The target is type III pantothenate kinase from Gammaproteobacteria.

Target sequence: MILLADVGNSRIKWVGCEEDEFRLRGQARHGDESWTELATRLWEELPRPARMLVVSVAGPEARAELSKWVRHAWAIEAEFVVATAAACGIRNSYTEPERMGADRWVAMIAARALTRQTCYVVDCGTAVTIDALAADGRHLGGVIVPGMRLMREALYRETRQIPPEAGEVRLFGQNTRDGVWGGAVYAVASAIDGITARMAAVGGPGPRLLTGGDAGTVLPCLEGTYRLEPDLIFKGLQVIAGV

Starting binder sequence: MTFEELKRRSMALWDQAEPIYFQLAAVPDDDDPDNQRRRAELERQIDEVDAARRALNREYRAEQ

Structure prediction before any mutation:
């Protein structure tokens, strides 16, 4: 079994990969306990993996604590993925490749394994990221915009009159709560549709892949046809593990 | 319809679009009139899938 982990800004998600199947799924919020306490609670009863691959946006302290725990508990080294100049059939467009978020890099590796066509990779997470990957494997570039929660939090922080509770998703919101909630959903959906269309006008038509925790919320408001890939990050880690 | 049904029907529309994208990628990107006509026909087929997608979403939203 190979353990694949996605350490996001507020959640850690994992799967056990065995014979191309994902098993032993889990997720948890992090930030309320030490990484050692969290890892013990989540993983002490898991079967010992032969390898562990991690994509993380958490800082170096989280990486150090998780590495120490994995070494102590399982006698293996956790393999933290970093974006590079080239790997797995794709080439990074960044002048400094390691500055690309490792999650975006892993998602593009997964996309390359799923299609050899020019494609557009949309990840609806804390930020919404959209990356264009050409048929020849070159990353054409991408954009980063705030996700729905960050948009709402910015309004709550700056205007104090915005209610914190979720509203209904309505194009014609008739109270402030619905205006804020629906506005965030439609803003993200419109950005996804509009940006992928603009990218395709330059880079060529191609599949549009959709992932991320907010993908289900924006899906009813999208106008384009997207390939739903809820496990895209794990599929990318799987490719890296079995190169 | 339920959200699970929306997801299922959304993936069915993707299954219709995928082979069209494959065919489109195989058309040379040049000024040959036959290639231009073929590309336009495939793009029209993608537009039809996108229209079906928009109709599916309108149906779902109207029921919420």
């Amino acid at each position: 079994m190979i353990l694949l982990a996605d350490v996001g800004n507020s959640r850690i998600k994992w799967v056990g990969c065995e014979e191309d199947e994902f098993r032993l799924r889990g997720q948890a919020r992090h930030g309320d306990e030490s990484w050692t306490e969290l890892a013990t609670r989540l993983w002490e009863e898991l079967p010992r993996p032969a390898r562990m691959l991690v994509v993380s946006v958490a800082g170096p302290e989280a990486r150090a604590e998780l590495s120490k725990w994995v070494r102590h508990a399982w006698a293996i080294e956790a393999e933290f993925v970093v974006a590079t100049a080239a790997a797995c059939g794709i080439r990074n467009s960044y002048t400094e490749p390691e500055r690309m978020g490792a999650d975006r890099w892993v998602a593009m590796i997964a996309a390359r394994a799923l299609t050899r066509q020019t494609c557009y990779v949309v990840d609806c997470g804390t930020a919404v990221t959209i990356d264009a990957l050409a048929a020849d494997g070159r990353h054409l570039g991408g954009v980063i915009v705030p996700g729905m929660r960050l948009m709402r939090e910015a309004l709550y922080r700056e205007t104090r009159q915005i209610p914190p509770e979720a509203g209904e998703v309505r194009l014609f919101g008739q109270n402030t709560r619905d205006g804020v909630w629906g506005g965030a959903v439609y803003a993200v959906a419109s950005a996804i549709d509009g940006i992928t269309a603009r990218m395709a006008a330059v880079g060529g038509p191609g599949p549009r892949l959709l992932t991320g925790g907010d993908a289900g919320t924006v899906l009813p408001c999208l106008e384009g046809t997207y390939r739903l890939e809820p496990d895209l990050i794990f599929k990318g880690l799987q490719v890296i593990a079995g190169v | 319809m339920t959200f699970e049904e929306l997801k299922r029907r959304s993936m069915a529309l993707w299954d219709q679009a995928e082979p069209i994208y494959f065919q489109l990628a195989a058309v040379p990107d040049d000024d040959d009139p036959d290639n231009q006509r073929r590309r336009a026909e495939l793009e029209r087929q993608i537009d039809e899938v996108d229209a079906a997608r928009r109709a599916l979403n309108r149906e779902y939203r109207a029921e919420q």

The structures and outcomes described here are all computed predictions, and none has been checked by experiment.

The binder's L6 packs against target P220, while A17, also in its first helix, just grazes target T225. Can L6F/A17K be expected to out-bind the starting design, which serves as the baseline?

No, it is predicted to fall far short. The design has no reliable bound pose, so its new contacts are unknown. A phenylalanine ring may crowd P220, or a long, charged lysine may fit poorly near T225, but the two effects cannot be separated.

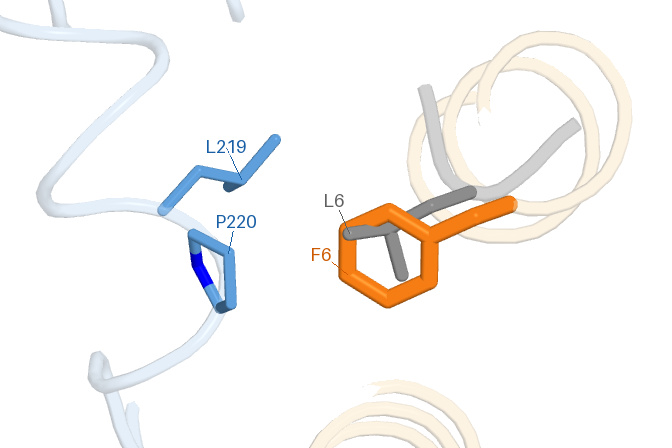
L6F is shown near target L219 and P220, with the old side chain in gray, the new one in orange and target residues in blue. Here and below, any dashes link polar atoms that lie close in one sampled model; the text counts only contacts that most of the models share.

Binder A17 lies at the edge of target T225, and the backbone of binder F22 hydrogen-bonds to target Q117. Is A17R/F22Y predicted to be a better binder, a worse one, or equivalent?

A worse one, again without a dependable pose. Both designs with a long, positive side chain at position 17 lose ground, which may mean that it is unwelcome there, although each carries another mutation that could be responsible.

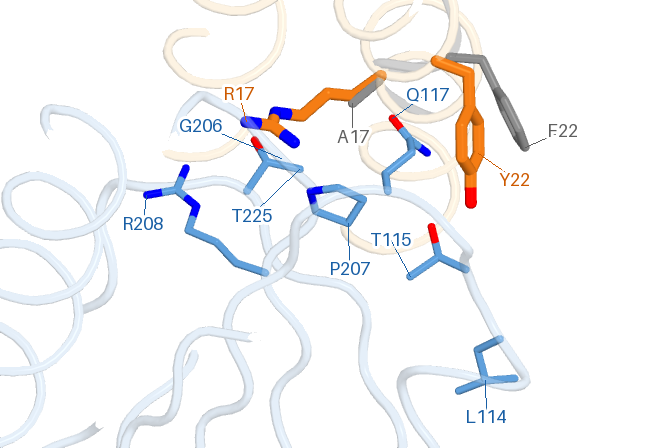
A17R and F22Y are shown with nearby target residues, including Q117, P207, R208 and T225.

Binder F3 rests on target G216. In the binder's second helix, N57 packs against target P220 and hydrogen-bonds to the backbone of L219, P220 and L222. Does F3L/N57I leave predicted binding unchanged?

No, predicted binding drops sharply, and the binder cannot be placed with confidence. Isoleucine has no amide to supply those hydrogen bonds, which is a plausible cause. Losing the flat ring against G216 may also contribute.

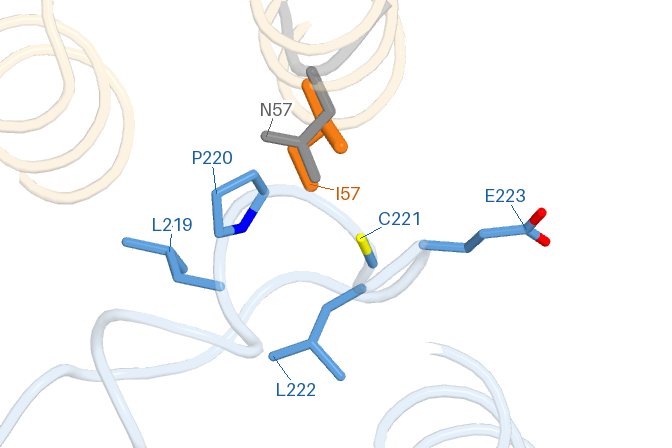
N57I is shown beside target residues L219 through E223.

In the second helix, binder R54 lies against target E223, and Y60 against target P220. Is R54Y/Y60M a weaker or stronger partner for the target in the prediction?

Much weaker, it appears, with no trustworthy pose. The design gives up both a positive charge next to a glutamate and an aromatic ring on a proline. These are generally favorable pairings, and either loss could matter.

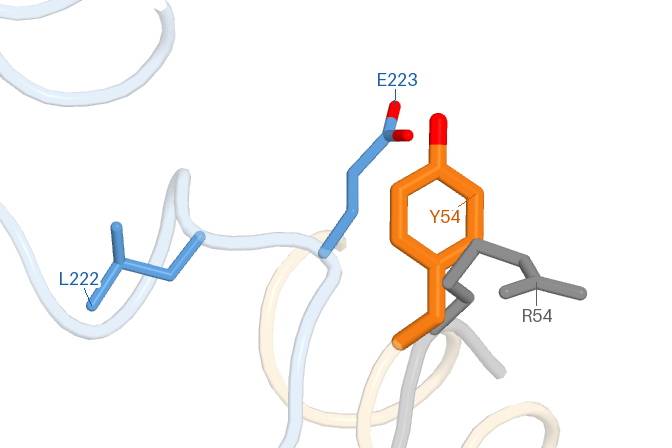
R54Y is shown with target L222 and E223.

Binder L13, in the first helix, makes only glancing contact with target T225. Does L13N reduce predicted binding?

Yes, it does, and no convincing pose emerges. So faint a contact hardly explains the result. Asparagine favors a helix less than leucine does, so the cost may lie in the binder's own structure.

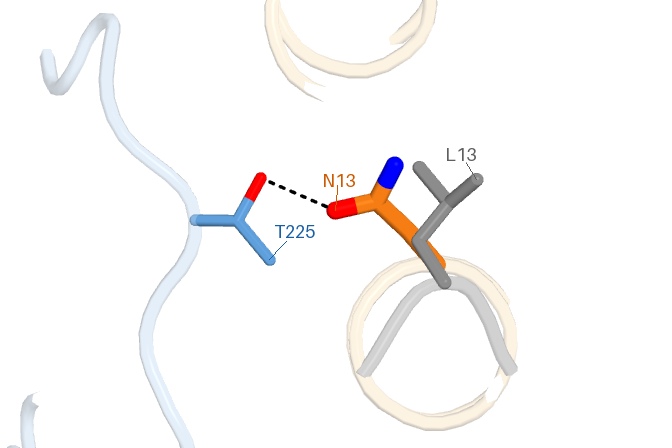
L13N is shown near target T225.

Binder F22 hydrogen-bonds to target Q117 through its backbone. Would you expect F22I to be a gain or a loss for binding?

The prediction is a gain, and this design becomes the baseline. I22 only brushes Q117 and the hydrogen bond is gone, so the contacts do not account for the improvement. Perhaps a bulky ring is a poor fit beside this target loop.

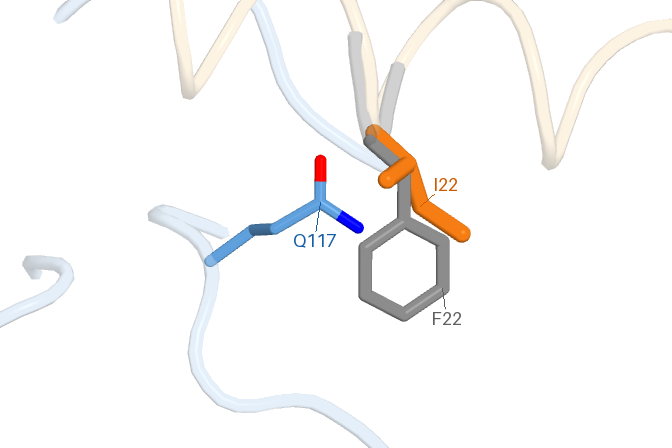
F22I is shown next to target Q117.

The baseline now has I22 in light contact with target Q117. Can I22N out-bind it in the prediction?

Yes, it can, and N22 is carried forward. The asparagine forms a hydrogen bond with Q117. A compact polar side chain probably suits this glutamine better than a hydrophobic one, and neither of the favored replacements has the bulk of phenylalanine or tyrosine.

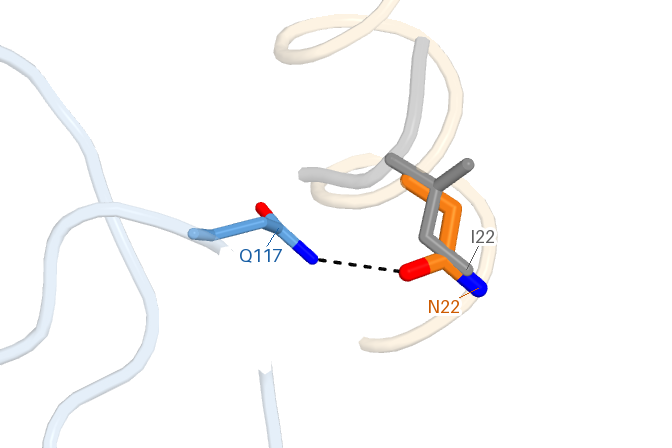
I22N is shown next to target Q117.

Binder V27 sits in a loop and has no lasting contact with the target. Is V27T expected to bind better, worse, or equivalently?

Worse, according to the prediction. T27 makes no lasting contact either, yet the pose shifts. Binder F3 leaves target G216 for V169, T217 and P220, while binder L6 loses target L219 and binder W14 loses target P207. The contacts do not show why, though a change in the loop could alter how the helices are presented.

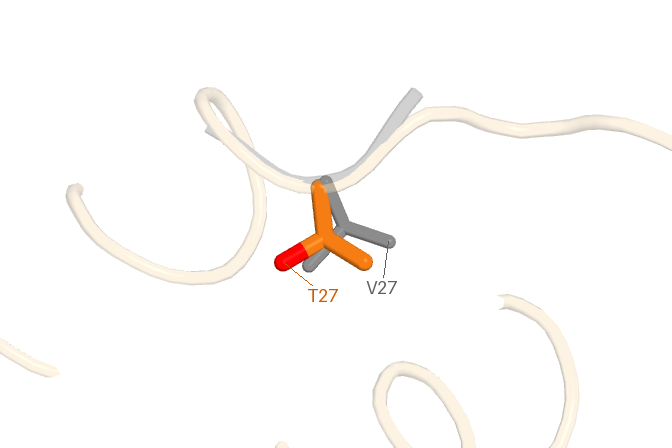
V27T is shown with no target residue close enough to be drawn.

Binder R54 packs against the acidic target residue E223. Does R54D leave predicted binding as it is?

No, predicted binding goes down steeply. D54 still touches E223, but now places a negative charge beside another, and repulsion is the likely problem. Elsewhere, binder L6 loses target L219 and binder V49 loses target T225. Together with the earlier design containing R54Y, this suggests that the positive charge is worth keeping.

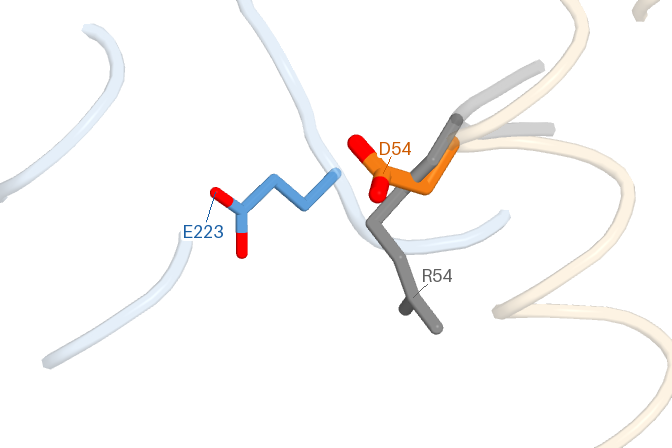
R54D is shown beside target E223.

Binder F3 covers target G216, and binder N57 hydrogen-bonds to the target backbone around P220. Does F3N/N57W make a weaker or stronger predicted partner?

A far weaker one, it appears, and its position on the target is uncertain. Tryptophan is probably too large to sit where the asparagine does, and N3 offers little hydrophobic surface. As with F3L/N57I, both positions change together, so neither can be singled out.

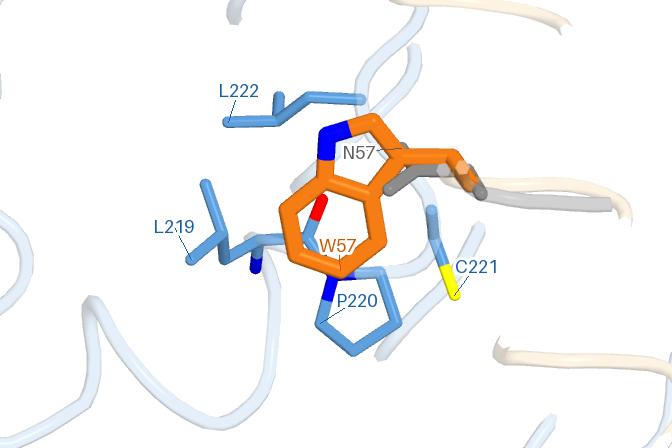
N57W is shown with target L219, P220, C221 and L222.

In the baseline, binder K7 only skims target L219 and L228. Is K7L expected to reduce binding?

Yes, the predicted reduction is large, and no reliable pose remains. A leucine might seem a natural match for these target leucines, and the light contacts do not explain the loss. Lysine's flexible chain may lie along them while keeping its charged tip in water, which a branched leucine cannot imitate.

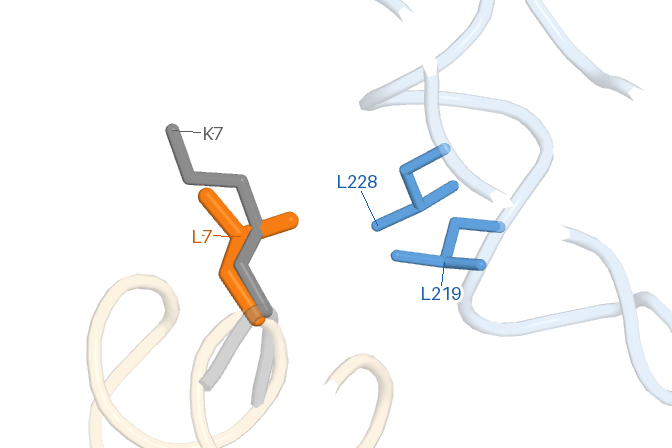
K7L is shown near target L219 and L228.

Binder W14, in the first helix, packs against target P207 and R227. Would you call W14Y a gain or a loss for predicted binding?

Seemingly a loss. Y14 instead packs against target L228 and hydrogen-bonds to its backbone, and the pose moves. Binder F3 again trades target G216 for V169, T217 and P220, binder L6 loses target L219, and the salt bridge from binder E18 to target R227 breaks. Tryptophan's broader ring probably spans the proline and arginine in a way that holds the helix in register, and the new hydrogen bond does not make up for it.

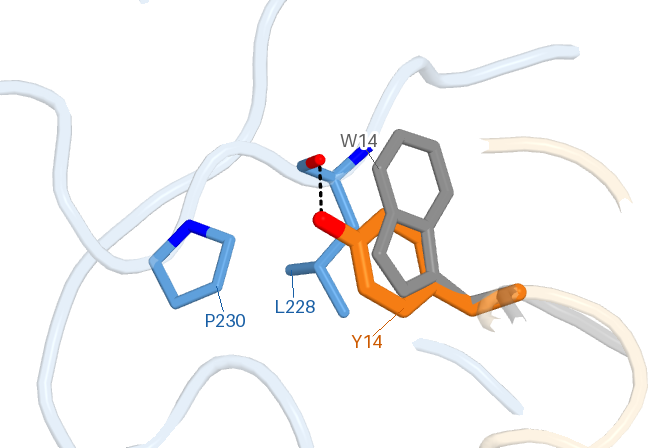
W14Y is shown with target L228 and P230.

Binder M11 packs against target L228, while binder R53 lies on target L219 and hydrogen-bonds to its backbone. Can M11A/R53S be expected to out-bind the baseline?

Yes, it can, by a wide predicted margin, and both mutations are carried forward. A11 has no regular target contact, while S53 packs against target T225 and hydrogen-bonds to it. Binder V49 gains a hydrogen bond from its backbone to T225, binder D50 now packs against target G224, and binder R61 hydrogen-bonds to target Y186. Binder N57 gives up its bond to the target's P220 backbone. Smaller side chains may let the second helix settle more snugly against the target loop, but neither mutation is tested alone, so the credit belongs to the pair.

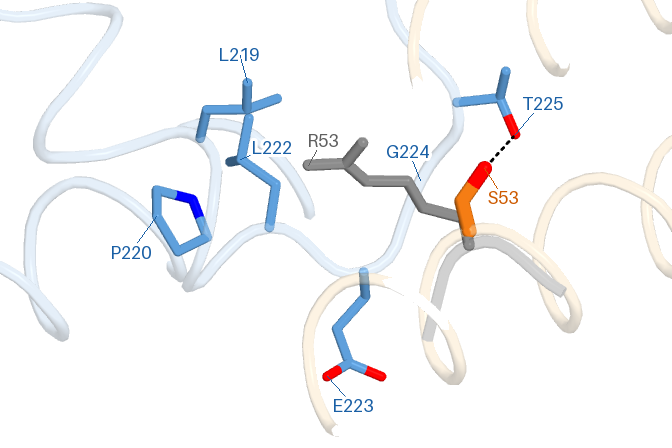
R53S is shown with target L219, P220 and L222 through T225.

Binder L6 packs against both L219 and P220 of the target. Is L6A a better, worse, or equivalent binder in the prediction?

It is predicted to be far worse, with no dependable placement. Alanine is probably too short to cover this hydrophobic patch. The earlier design containing the larger L6F also fares badly, which is consistent with leucine being about the right size, though that design changes position 17 too.

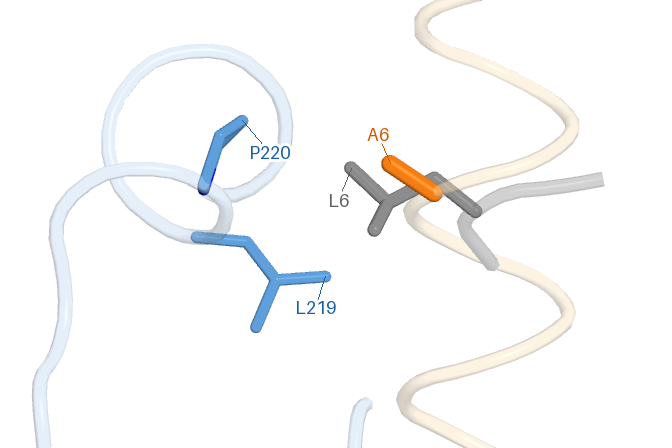
L6A is shown beside target L219 and P220.

Late in the first helix, binder L24 rests on target P205 and binder A25 on target Q117. Does L24E/A25K leave predicted binding unchanged?

No, predicted binding falls a long way, and the pose becomes uncertain. Glutamate would be a poor substitute for leucine against a proline ring, and lysine may be too long for the space beside Q117. Either or both could be at fault.

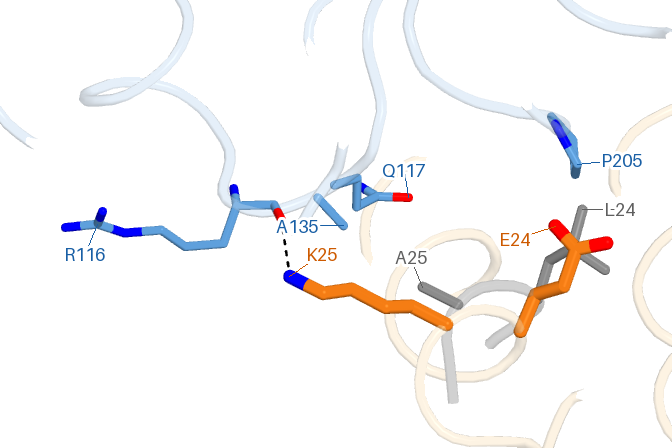
L24E and A25K are shown with target R116, Q117, A135 and P205.

The best design overall carries M11A/F22N/R53S. It is predicted to bind far better than the starting design, and its modelled interface is confident.

Final binder sequence: MTFEELKRRSAALWDQAEPIYNQLAAVPDDDDPDNQRRRAELERQIDEVDAASRALNREYRAEQ

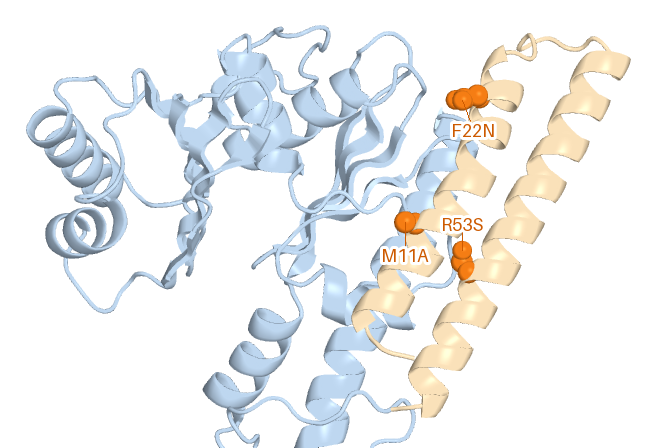
The final complex is shown with the target in pale blue, the binder in pale orange and the side chains that differ from the start as orange spheres.

On the binder's first helix, the predictions favor a leucine at position 6 against target L219 and P220, a lysine at 7 beside target L228, and a tryptophan at 14 across target P207 and R227, with binder E18 forming a salt bridge to R227. Position 22 does best with a compact polar side chain that hydrogen-bonds to target Q117. The best design also keeps F3 on target G216, Y21 on target G206 and P207, L24 on target P205 and A25 on target Q117, though none of these is tested alone.

On the second helix, the predictions favor a small hydroxyl side chain at 53 against target T225, in combination with alanine at 11, and a positive residue at 54, which in the final design forms a salt bridge with target E223. Binder V49 and D50 also hold T225, and D50 pairs with target R208. Around target P220, the favored arrangement keeps the amide of binder N57 on the target backbone, the ring of Y60 on the proline, and R61 reaching target Y186.

The predictions disfavor a negative charge facing target E223, smaller side chains at binder positions 6 and 14, and leucine at 7. On the less certain evidence of paired mutations, they also disfavor long charged residues at 17, 24 and 25, and replacing F3 together with N57. Even binder L13 and V27, which have little or no contact with the target, are predicted to do better than the polar replacements tried.